Substitutions in a minibinder against a bacterial FeoA-like domain

The target was a bacterial ferrous iron transporter FeoA-like domain-containing protein.

Target sequence: MNRAAIAAISLDQLPNHQWATVLEVSRPEEAEVRDLVLRLTEIGFVPGEMVRIVATGVPNREPLAVRLGHTTFALRRHEAALVRVLPGATHHG

Starting minibinder: MDIEIKAERRGDYRYVFIRVRDNGKTYPVTLTFRRLGSIYSFDVSDLEAFVKDNEDLEELILKKAMEVILQ

Backbone model:
């Protein structure tokens, strides 16, 4: 699939209700971030999974209720920022 | 439409009991949360069945639930 027209973004930047595919979880630099990355991977944020934001809080658009497969998780914005996604788009357009 | 939400904690689980009153009918919806460190997972099966394709309603209910469990 040619993705030249669509760039990867962090999950916290994904508009509500837009589907996206997980590309990766960012490389950890600190121990506490590494534990978070492992937990995100453990619960299913792995390449190829489909995600969608179904709700967000105020005032800073956090937490985000993120649909991952058949499960929904509440992420803080800094947690969602670790997940890189490719917003879904059709090639038939 | 009127939405009442109560939360109850039992161990690692959080239960959010939602009562939606709409057109004279009351619909009980329960969200079950499990704490996984700083992250909460939701069992949203009842919510999905209740809201169906109504994304605005789903968003409203989840937003209110997150406010209750993350305080």
């Amino acid at each position: 699939m040619n993705r030249a027209a669509i760039a990867a973004i962090s999950l916290d930047q994904l508009p509500n209700h837009q589907w996206a595919t997980v590309l990766e979880v960012s490389r950890p630099e600190e121990a506490e971030v590494r534990d978070l990355v492992l937990r995100l991977t453990e619960i299913g944020f792995v390449p190829g999974e489909m995600v969608r934001i179904v709700a967000t809080g105020v005032p800073n658009r956090e937490p985000l209720a993120v649909r991952l497969g058949h499960t929904t998780f509440a992420l803080r914005r800094h947690e969602a920022a670790l997940v890189r996604v490719l917003p879904g788009a059709t090639h038939h357009g | 439409m009127d939405i009442e939400i109560k939360a109850e904690r039992r161990g690692d689980y959080r239960y959010v009991f939602i009562r939606v009153r709409d057109n004279g009918k009351t619909y009980p919806v329960t969200l079950t949360f499990r704490r996984l460190g700083s992250i909460y997972s939701f069992d949203v099966s009842d919510l999905e069945a209740f809201v169906k394709d109504n994304e605005d309603l789903e968003e409203l209910i989840l937003k209110k639930a997150m406010e209750v469990i993350l305080q």

Every structure and effect reported here came from computational prediction, and none was measured.

The first variant combined I39Y and E59F. In the starting design, the initial reference, the binder's strand residue Ile39 lay against the target's Arg39, Leu40, Ile43, Phe73 and Leu75. Its helical Glu59 hydrogen-bonded to the target's Asn16 and His17 and touched Ala55. Swapping in the two aromatics gave a weaker predicted binder, which could not be placed reliably on the target. Tyrosine may have fitted the largely nonpolar patch poorly, although the loss of Glu59's hydrogen bonds could also have been responsible.

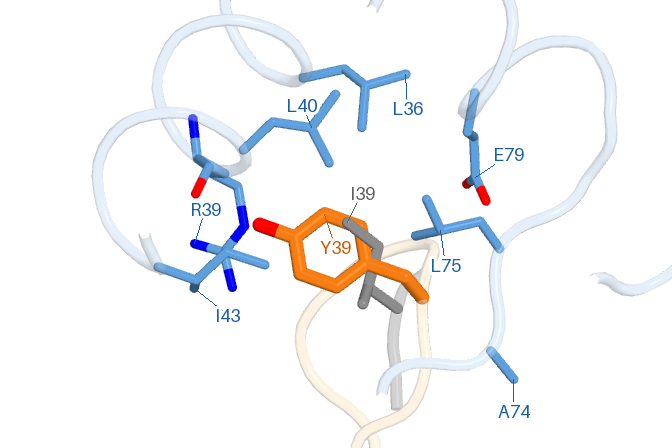
I39Y beside the target's Arg39, Leu40, Ile43 and Leu75, with the old side chain in gray, the new one in orange and target residues in blue. These views use one predicted model apiece and draw its polar contacts as dashes; the description keeps to bonds found in a majority of the models.

L36S and S38G were tried together. The binder's Leu36 only grazed the target's Arg39, Ile43 and Phe73, while Ser38, in a loop, hydrogen-bonded to the target's Glu79. With this pair, predicted binding stayed about where it was, and the reference was kept. Ser36 made no lasting contact and Gly38 merely brushed Glu79, suggesting that neither original side chain was essential.

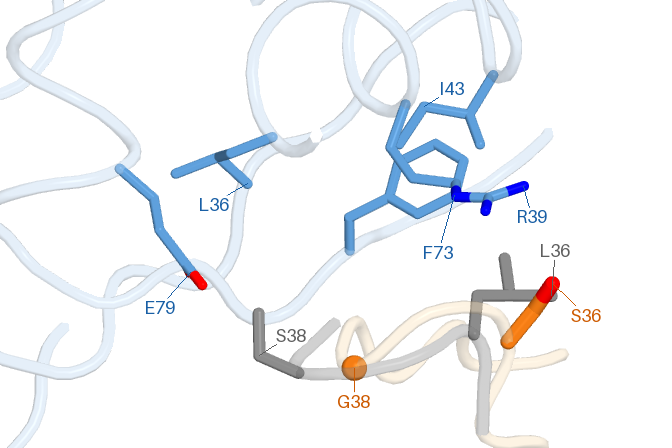
S38G and L36S with the target's Leu36, Arg39, Ile43, Phe73 and Glu79.

I39Q and M66S altered the binder's Ile39, on its nonpolar patch, and Met66, which reached from the second helix to the target's Ala55, Thr56, Pro63 and Ala65. According to the model, they probably impaired recognition, and no dependable pose emerged. Both replaced hydrophobic side chains with polar ones, so lost nonpolar burial was a plausible cause at either site.

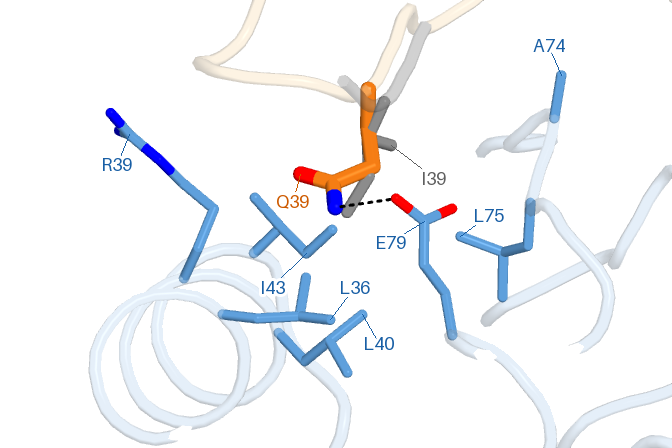
I39Q among the target's Arg39, Leu40, Ile43 and Leu75.

I39W was paired with E55Q. The binder's Ile39 contacted the target's helix and strand around Ile43 and Phe73, and Glu55, in its second helix, formed a salt bridge with the target's Arg52. The exchange produced a weaker predicted binder with an uncertain placement. Tryptophan may have been too bulky and glutamine could not preserve the charge pair, but their effects were not separable.

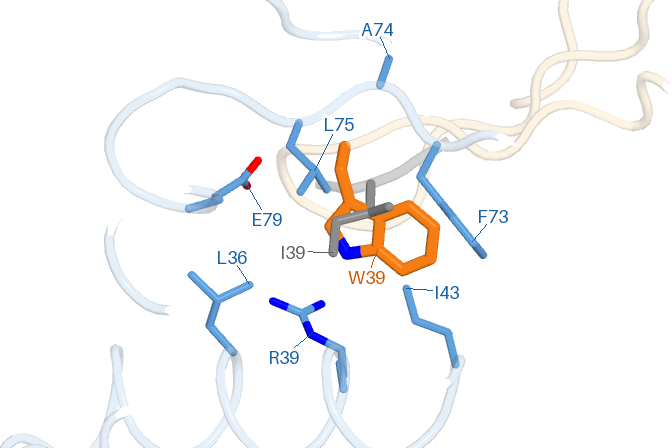
I39W near the target's Arg39, Ile43, Phe73 and Leu75.

K63N and L70W changed the binder's helical Lys63, which rested on the target's Val58, and Leu70, in the terminal loop, which touched the target's Pro63. Modelled binding remained about the same, and neither substitution was retained. Asn63 only skimmed the target's Ala55, Thr56 and Gly57, whereas Trp70 extended across Pro63, Ala74 and Arg76. This edge appeared to have room for a large residue, though a gain there could have been offset at position 63.

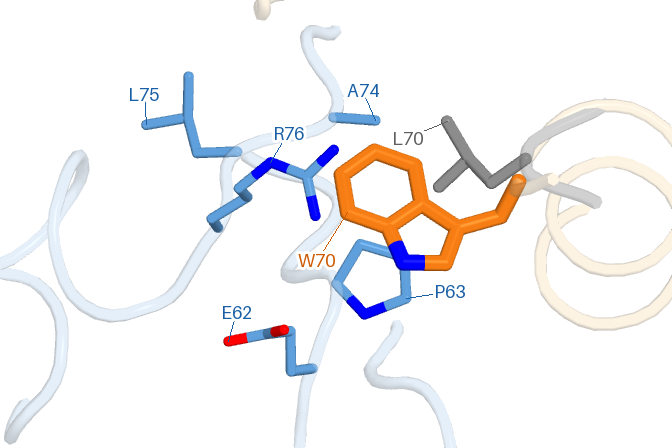
L70W with the target's Pro63, Ala74 and Arg76.

F42Y, V44T and E48Q came as a set. The binder's Phe42 paired its backbone with the target's Thr72 and lay against Thr72, Phe73 and Ala74. In the binder's first helix, Val44 touched the same threonine and Glu48 formed a salt bridge with the target's Arg67. The model suggested that recognition was probably left intact, and the reference stood. Tyr42 kept only the interactions with Thr72, Thr44 added a hydrogen bond to the backbone of the target's His70, and Gln48 hydrogen-bonded to Arg67. The binder's Glu59 also lost its bond to Asn16. Small gains and losses may have cancelled.

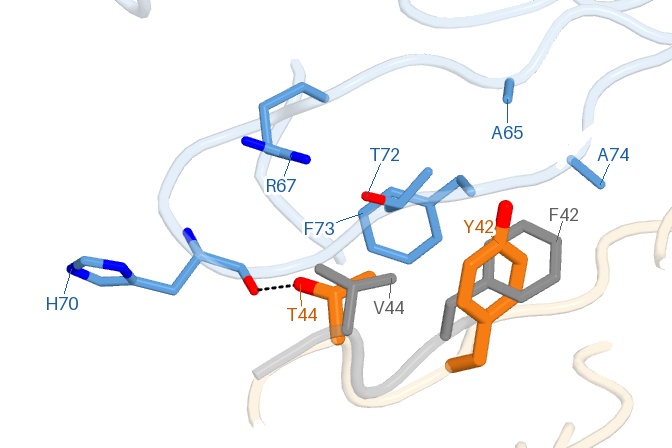
F42Y and V44T near the target's His70, Thr72, Phe73 and Ala74.

E58V and E59Y replaced neighboring glutamates in the binder's second helix. Glu58 made only glancing contact with the target's Arg52, while Glu59 bonded to Asn16 and His17. Introducing them lowered predicted affinity and left the binding mode unresolved. An aromatic at position 59 may have been unsuited to these polar partners, although the removal of negative charge near the target's arginines was another possible cause.

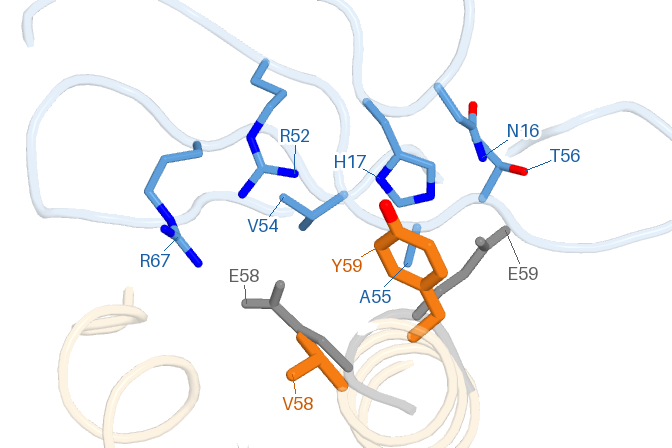
E59Y and E58V, overlaid on the reference's pose, near the target's Asn16, His17, Arg52 and Ala55.

D43K was combined with V44T. The binder's Asp43, at the end of the interface strand, had no persistent target contact, and Val44 sat against the target's Thr72. For this combination, predicted binding improved, and the variant became the reference. Lys43 only brushed the target's His70. Thr44, however, lay against Arg67 and His70, paired its backbone with His70, and hydrogen-bonded to Thr72 and to the backbones of His70 and Thr71. The binder's Phe42 lost contact with Phe73 and Ala74. Threonine resembles valine in shape but adds a hydroxyl, which plausibly suited this polar turn. Because V44T had earlier appeared in a neutral variant, Lys43 may also have mattered.

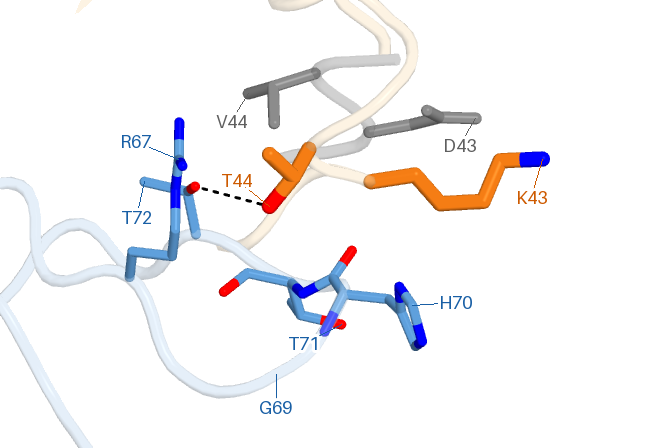
V44T and D43K beside the target's Arg67, His70, Thr71 and Thr72.

S38D and E55Y were made on this new reference, where the binder's Ser38 bonded to the target's Glu79, and Glu55 touched His17 while pairing with Arg52. The model indicated that recognition was probably severely impaired, with no credible pose. Aspartate could have repelled Glu79, and tyrosine removed the charge that complemented Arg52.

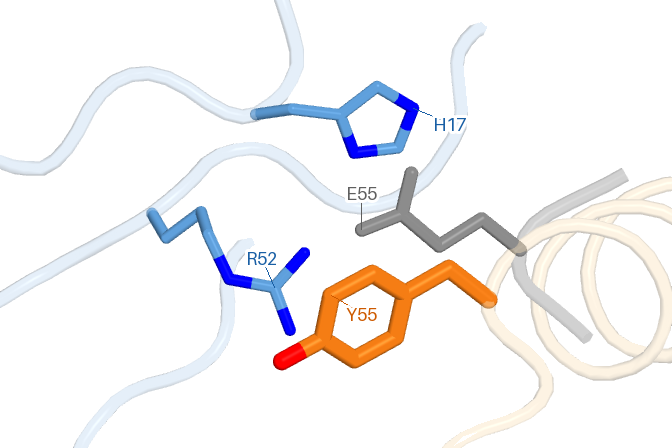
E55Y with the target's His17 and Arg52.

E55Q, E58K and I69P all fell in the binder's second helix. Glu55 paired with the target's Arg52, Glu58 now touched Val54 and formed a salt bridge with Arg67, and the binder's Ile69 had no regular contact. Together they yielded a far weaker predicted binder whose position was indeterminate. Losing both salt bridges and placing lysine near arginine were likely penalties, and proline may have disturbed the end of the helix.

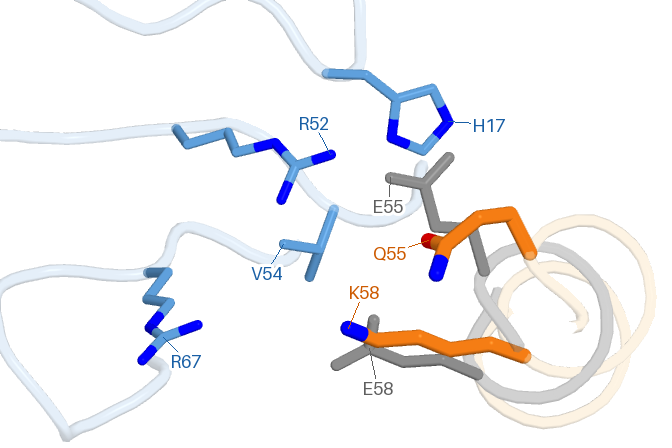
E58K and E55Q near the target's His17, Arg52, Val54 and Arg67.

Y40E and E59M changed the binder's Tyr40, whose backbone bonded to the target's Ala74, and Glu59, which in this reference contacted only Ala55. Here, computed binding became much worse, and the complex was not predicted with confidence. The earlier contacts did not explain so large a drop, although glutamate favors strands less than tyrosine and might have loosened the backbone pairing.

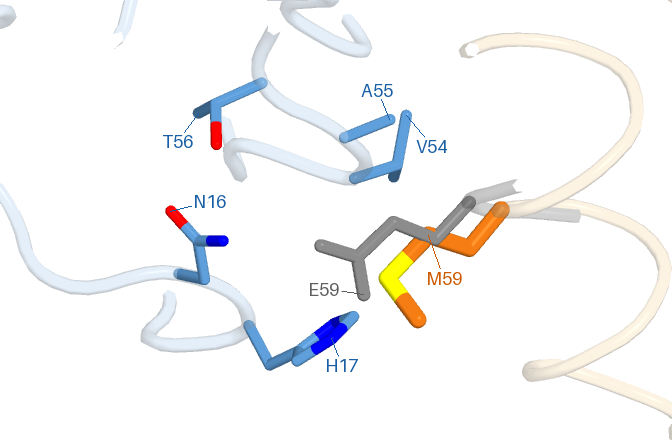
E59M near the target's Asn16, His17, Ala55 and Thr56.

E55Q was then coupled with E59L, affecting the binder's Glu55, next to the target's His17 and Arg52, and Glu59, against Ala55. By the model's account, recognition probably suffered greatly, and no trustworthy arrangement was found. Every variant that removed Glu55 had fared worse, consistent with a need for its salt bridge, but the same held for large uncharged residues at position 59.

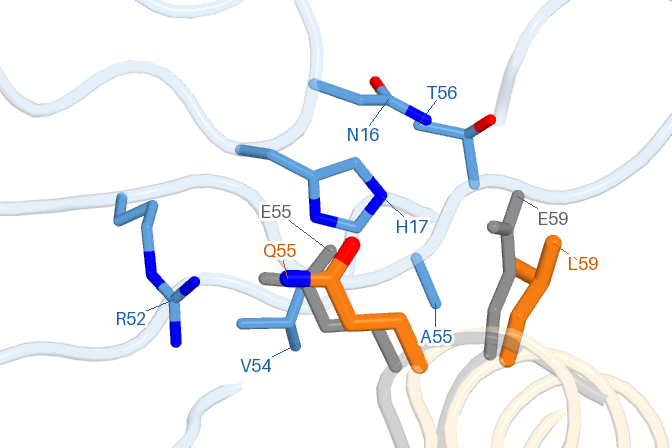
E59L and E55Q with the target's His17, Arg52, Val54 and Ala55.

E58K was next joined by M66Q. The binder's Glu58 contacted the target's Val54 and Arg67, and Met66 covered Ala55, Thr56, Pro63, Ala65 and Ala74. Putting in both left a much weaker predicted binder without a well-defined pose. Either charge reversal beside Arg67 or a polar amide on a mostly nonpolar surface could have accounted for this.

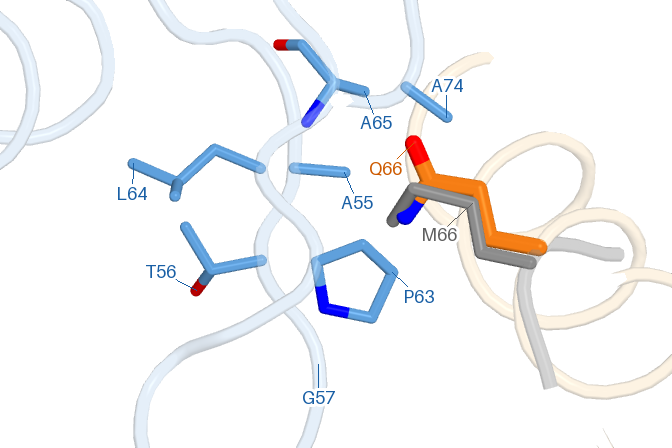
M66Q among the target's Ala55, Thr56, Pro63, Ala65 and Ala74.

Y40F, S41A and E59D were introduced together. The binder's Tyr40 paired with the backbone of the target's Ala74, Ser41 lay against Phe73, and Glu59 touched Ala55. With these changes, modelled binding got better, and all three passed into a new reference. Phe40 and Ala41 preserved the strand contacts. Asp59 stayed against Ala55 and gained a hydrogen bond to the backbone of the target's Thr56, as did the binder's Lys63. The shorter acid may have fitted more closely, and alanine may have suited the aromatic ring better, but no contribution was isolated.

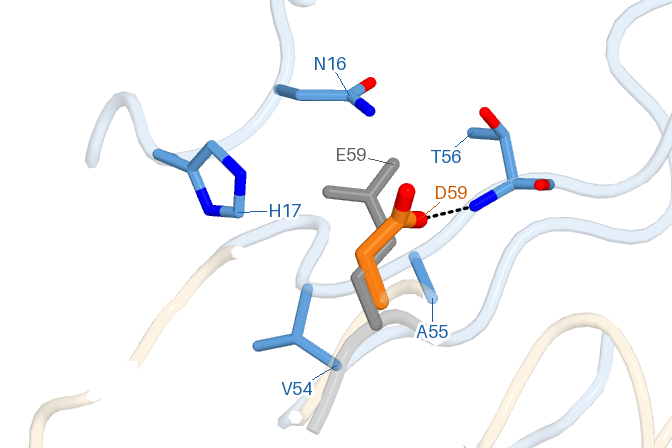
E59D beside the target's His17, Val54, Ala55 and Thr56.

D59S and L62F altered the binder's Asp59, which touched the target's Ala55 and bonded to Thr56, and the helical Leu62, which also rested on Ala55. The prediction was that recognition probably deteriorated sharply. Ser59 bonded to the target's His17 and the backbone of Val54, Phe62 contacted Val54, Ala65 and Thr72, and the binder's Glu58 gained a salt bridge with Arg52. However, the bonds to Thr56 disappeared, as did the one from the binder's Thr44 to Thr71. The larger ring may have shifted the helix, or the acid at position 59 may have been needed.

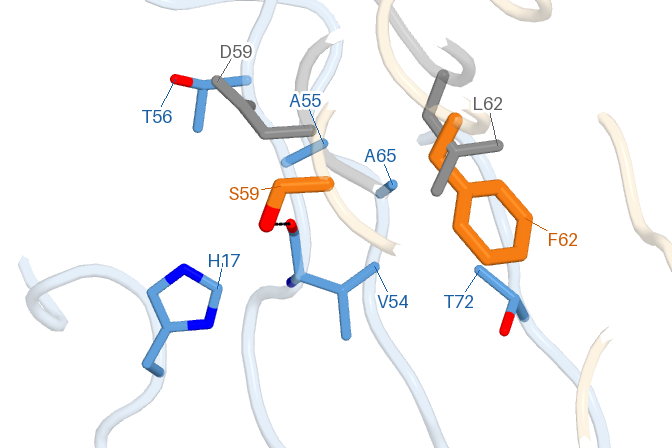
L62F and D59S near the target's His17, Val54, Ala55, Ala65 and Thr72.

S38Y and F42E replaced the binder's Ser38, bonded to the target's Glu79, and Phe42, which met Thr72 through both backbone and side chain. This swap made the binder far weaker in prediction. Tyr38 scarcely reached Glu79, Glu42 kept only the backbone bond, and the binder's Asp59 lost its bond to Thr56, despite added contacts from Thr44, Glu48 and Leu62. Since glycine had been tolerated at position 38, tyrosine's bulk or a partly buried charge at position 42 seemed likelier causes than the missing bond to Glu79.

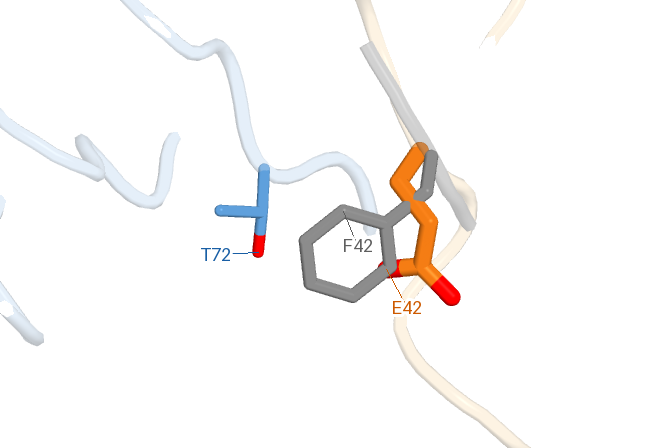
F42E with the target's Thr72.

F42L and L70M changed the binder's Phe42, against the target's Thr72, and Leu70, against Pro63. In this case, predicted binding improved, and both were adopted. Leu42 retained only the backbone bond to Thr72, while Met70 spread over the target's Pro63, Ala74 and Arg76. The binder's Asp59 lost its bond to Thr56. The flexible methionine may have covered this edge well, but Trp70 had reached the same residues in a neutral variant, so contacts alone did not explain the gain.

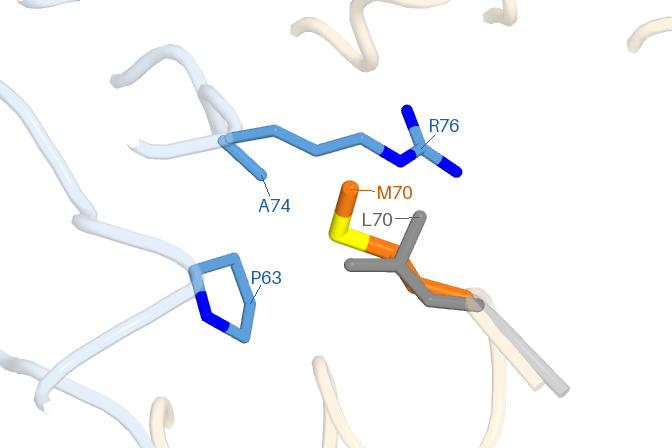
L70M with the target's Pro63, Ala74 and Arg76.

This variant was the best overall. It carried Y40F, S41A, F42L, D43K, V44T, E59D and L70M, had a confidently modelled interface, and was predicted to bind far better than the starting design.

Final sequence: MDIEIKAERRGDYRYVFIRVRDNGKTYPVTLTFRRLGSIFALKTSDLEAFVKDNEDLEDLILKKAMEVIMQ

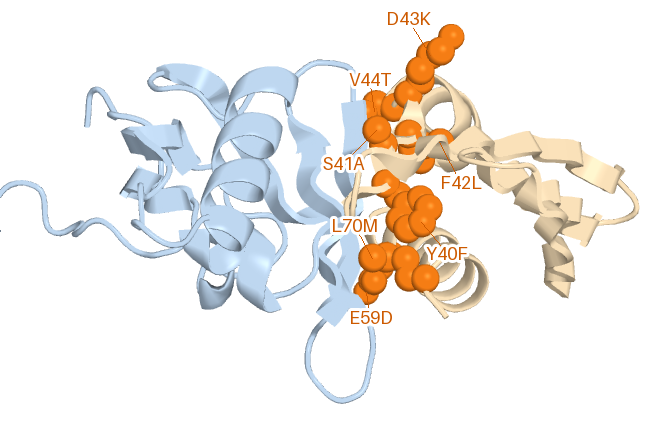
The final complex, with the target in pale blue, the binder in pale orange and side chains that differ from the start as orange spheres.

The predictions favored a binder strand whose backbone, at positions 40 and 42, paired with the target's Ala74 and Thr72, followed by Thr44 bonding to the target's turn from His70 to Thr72. Along that strand, they favored isoleucine at 39 against the target's Leu40, Ile43, Phe73 and Leu75, hydrophobic residues at 40 and 42, and small ones at 38 and 41. In and just beyond the second helix, the binder's Leu62, Met66 and Met70 covered the mostly nonpolar surface formed by the target's Val54, Ala55, Pro63, Ala65 and Ala74. Acidic binder residues were preferred around it, with Glu55 facing Arg52, Glu58 near Arg67 and Asp59 beside Ala55. Glu48 also paired with Arg67, although glutamine was tolerated there.

The predictions disfavored aromatic or polar replacements for the binder's Ile39, polar residues at 66, phenylalanine at 62, acids at 38, 40 or 42, tyrosine at 38, and loss of the acids at 55, 58 or 59. Because every variant carried several substitutions, these preferences remained inferences from combinations.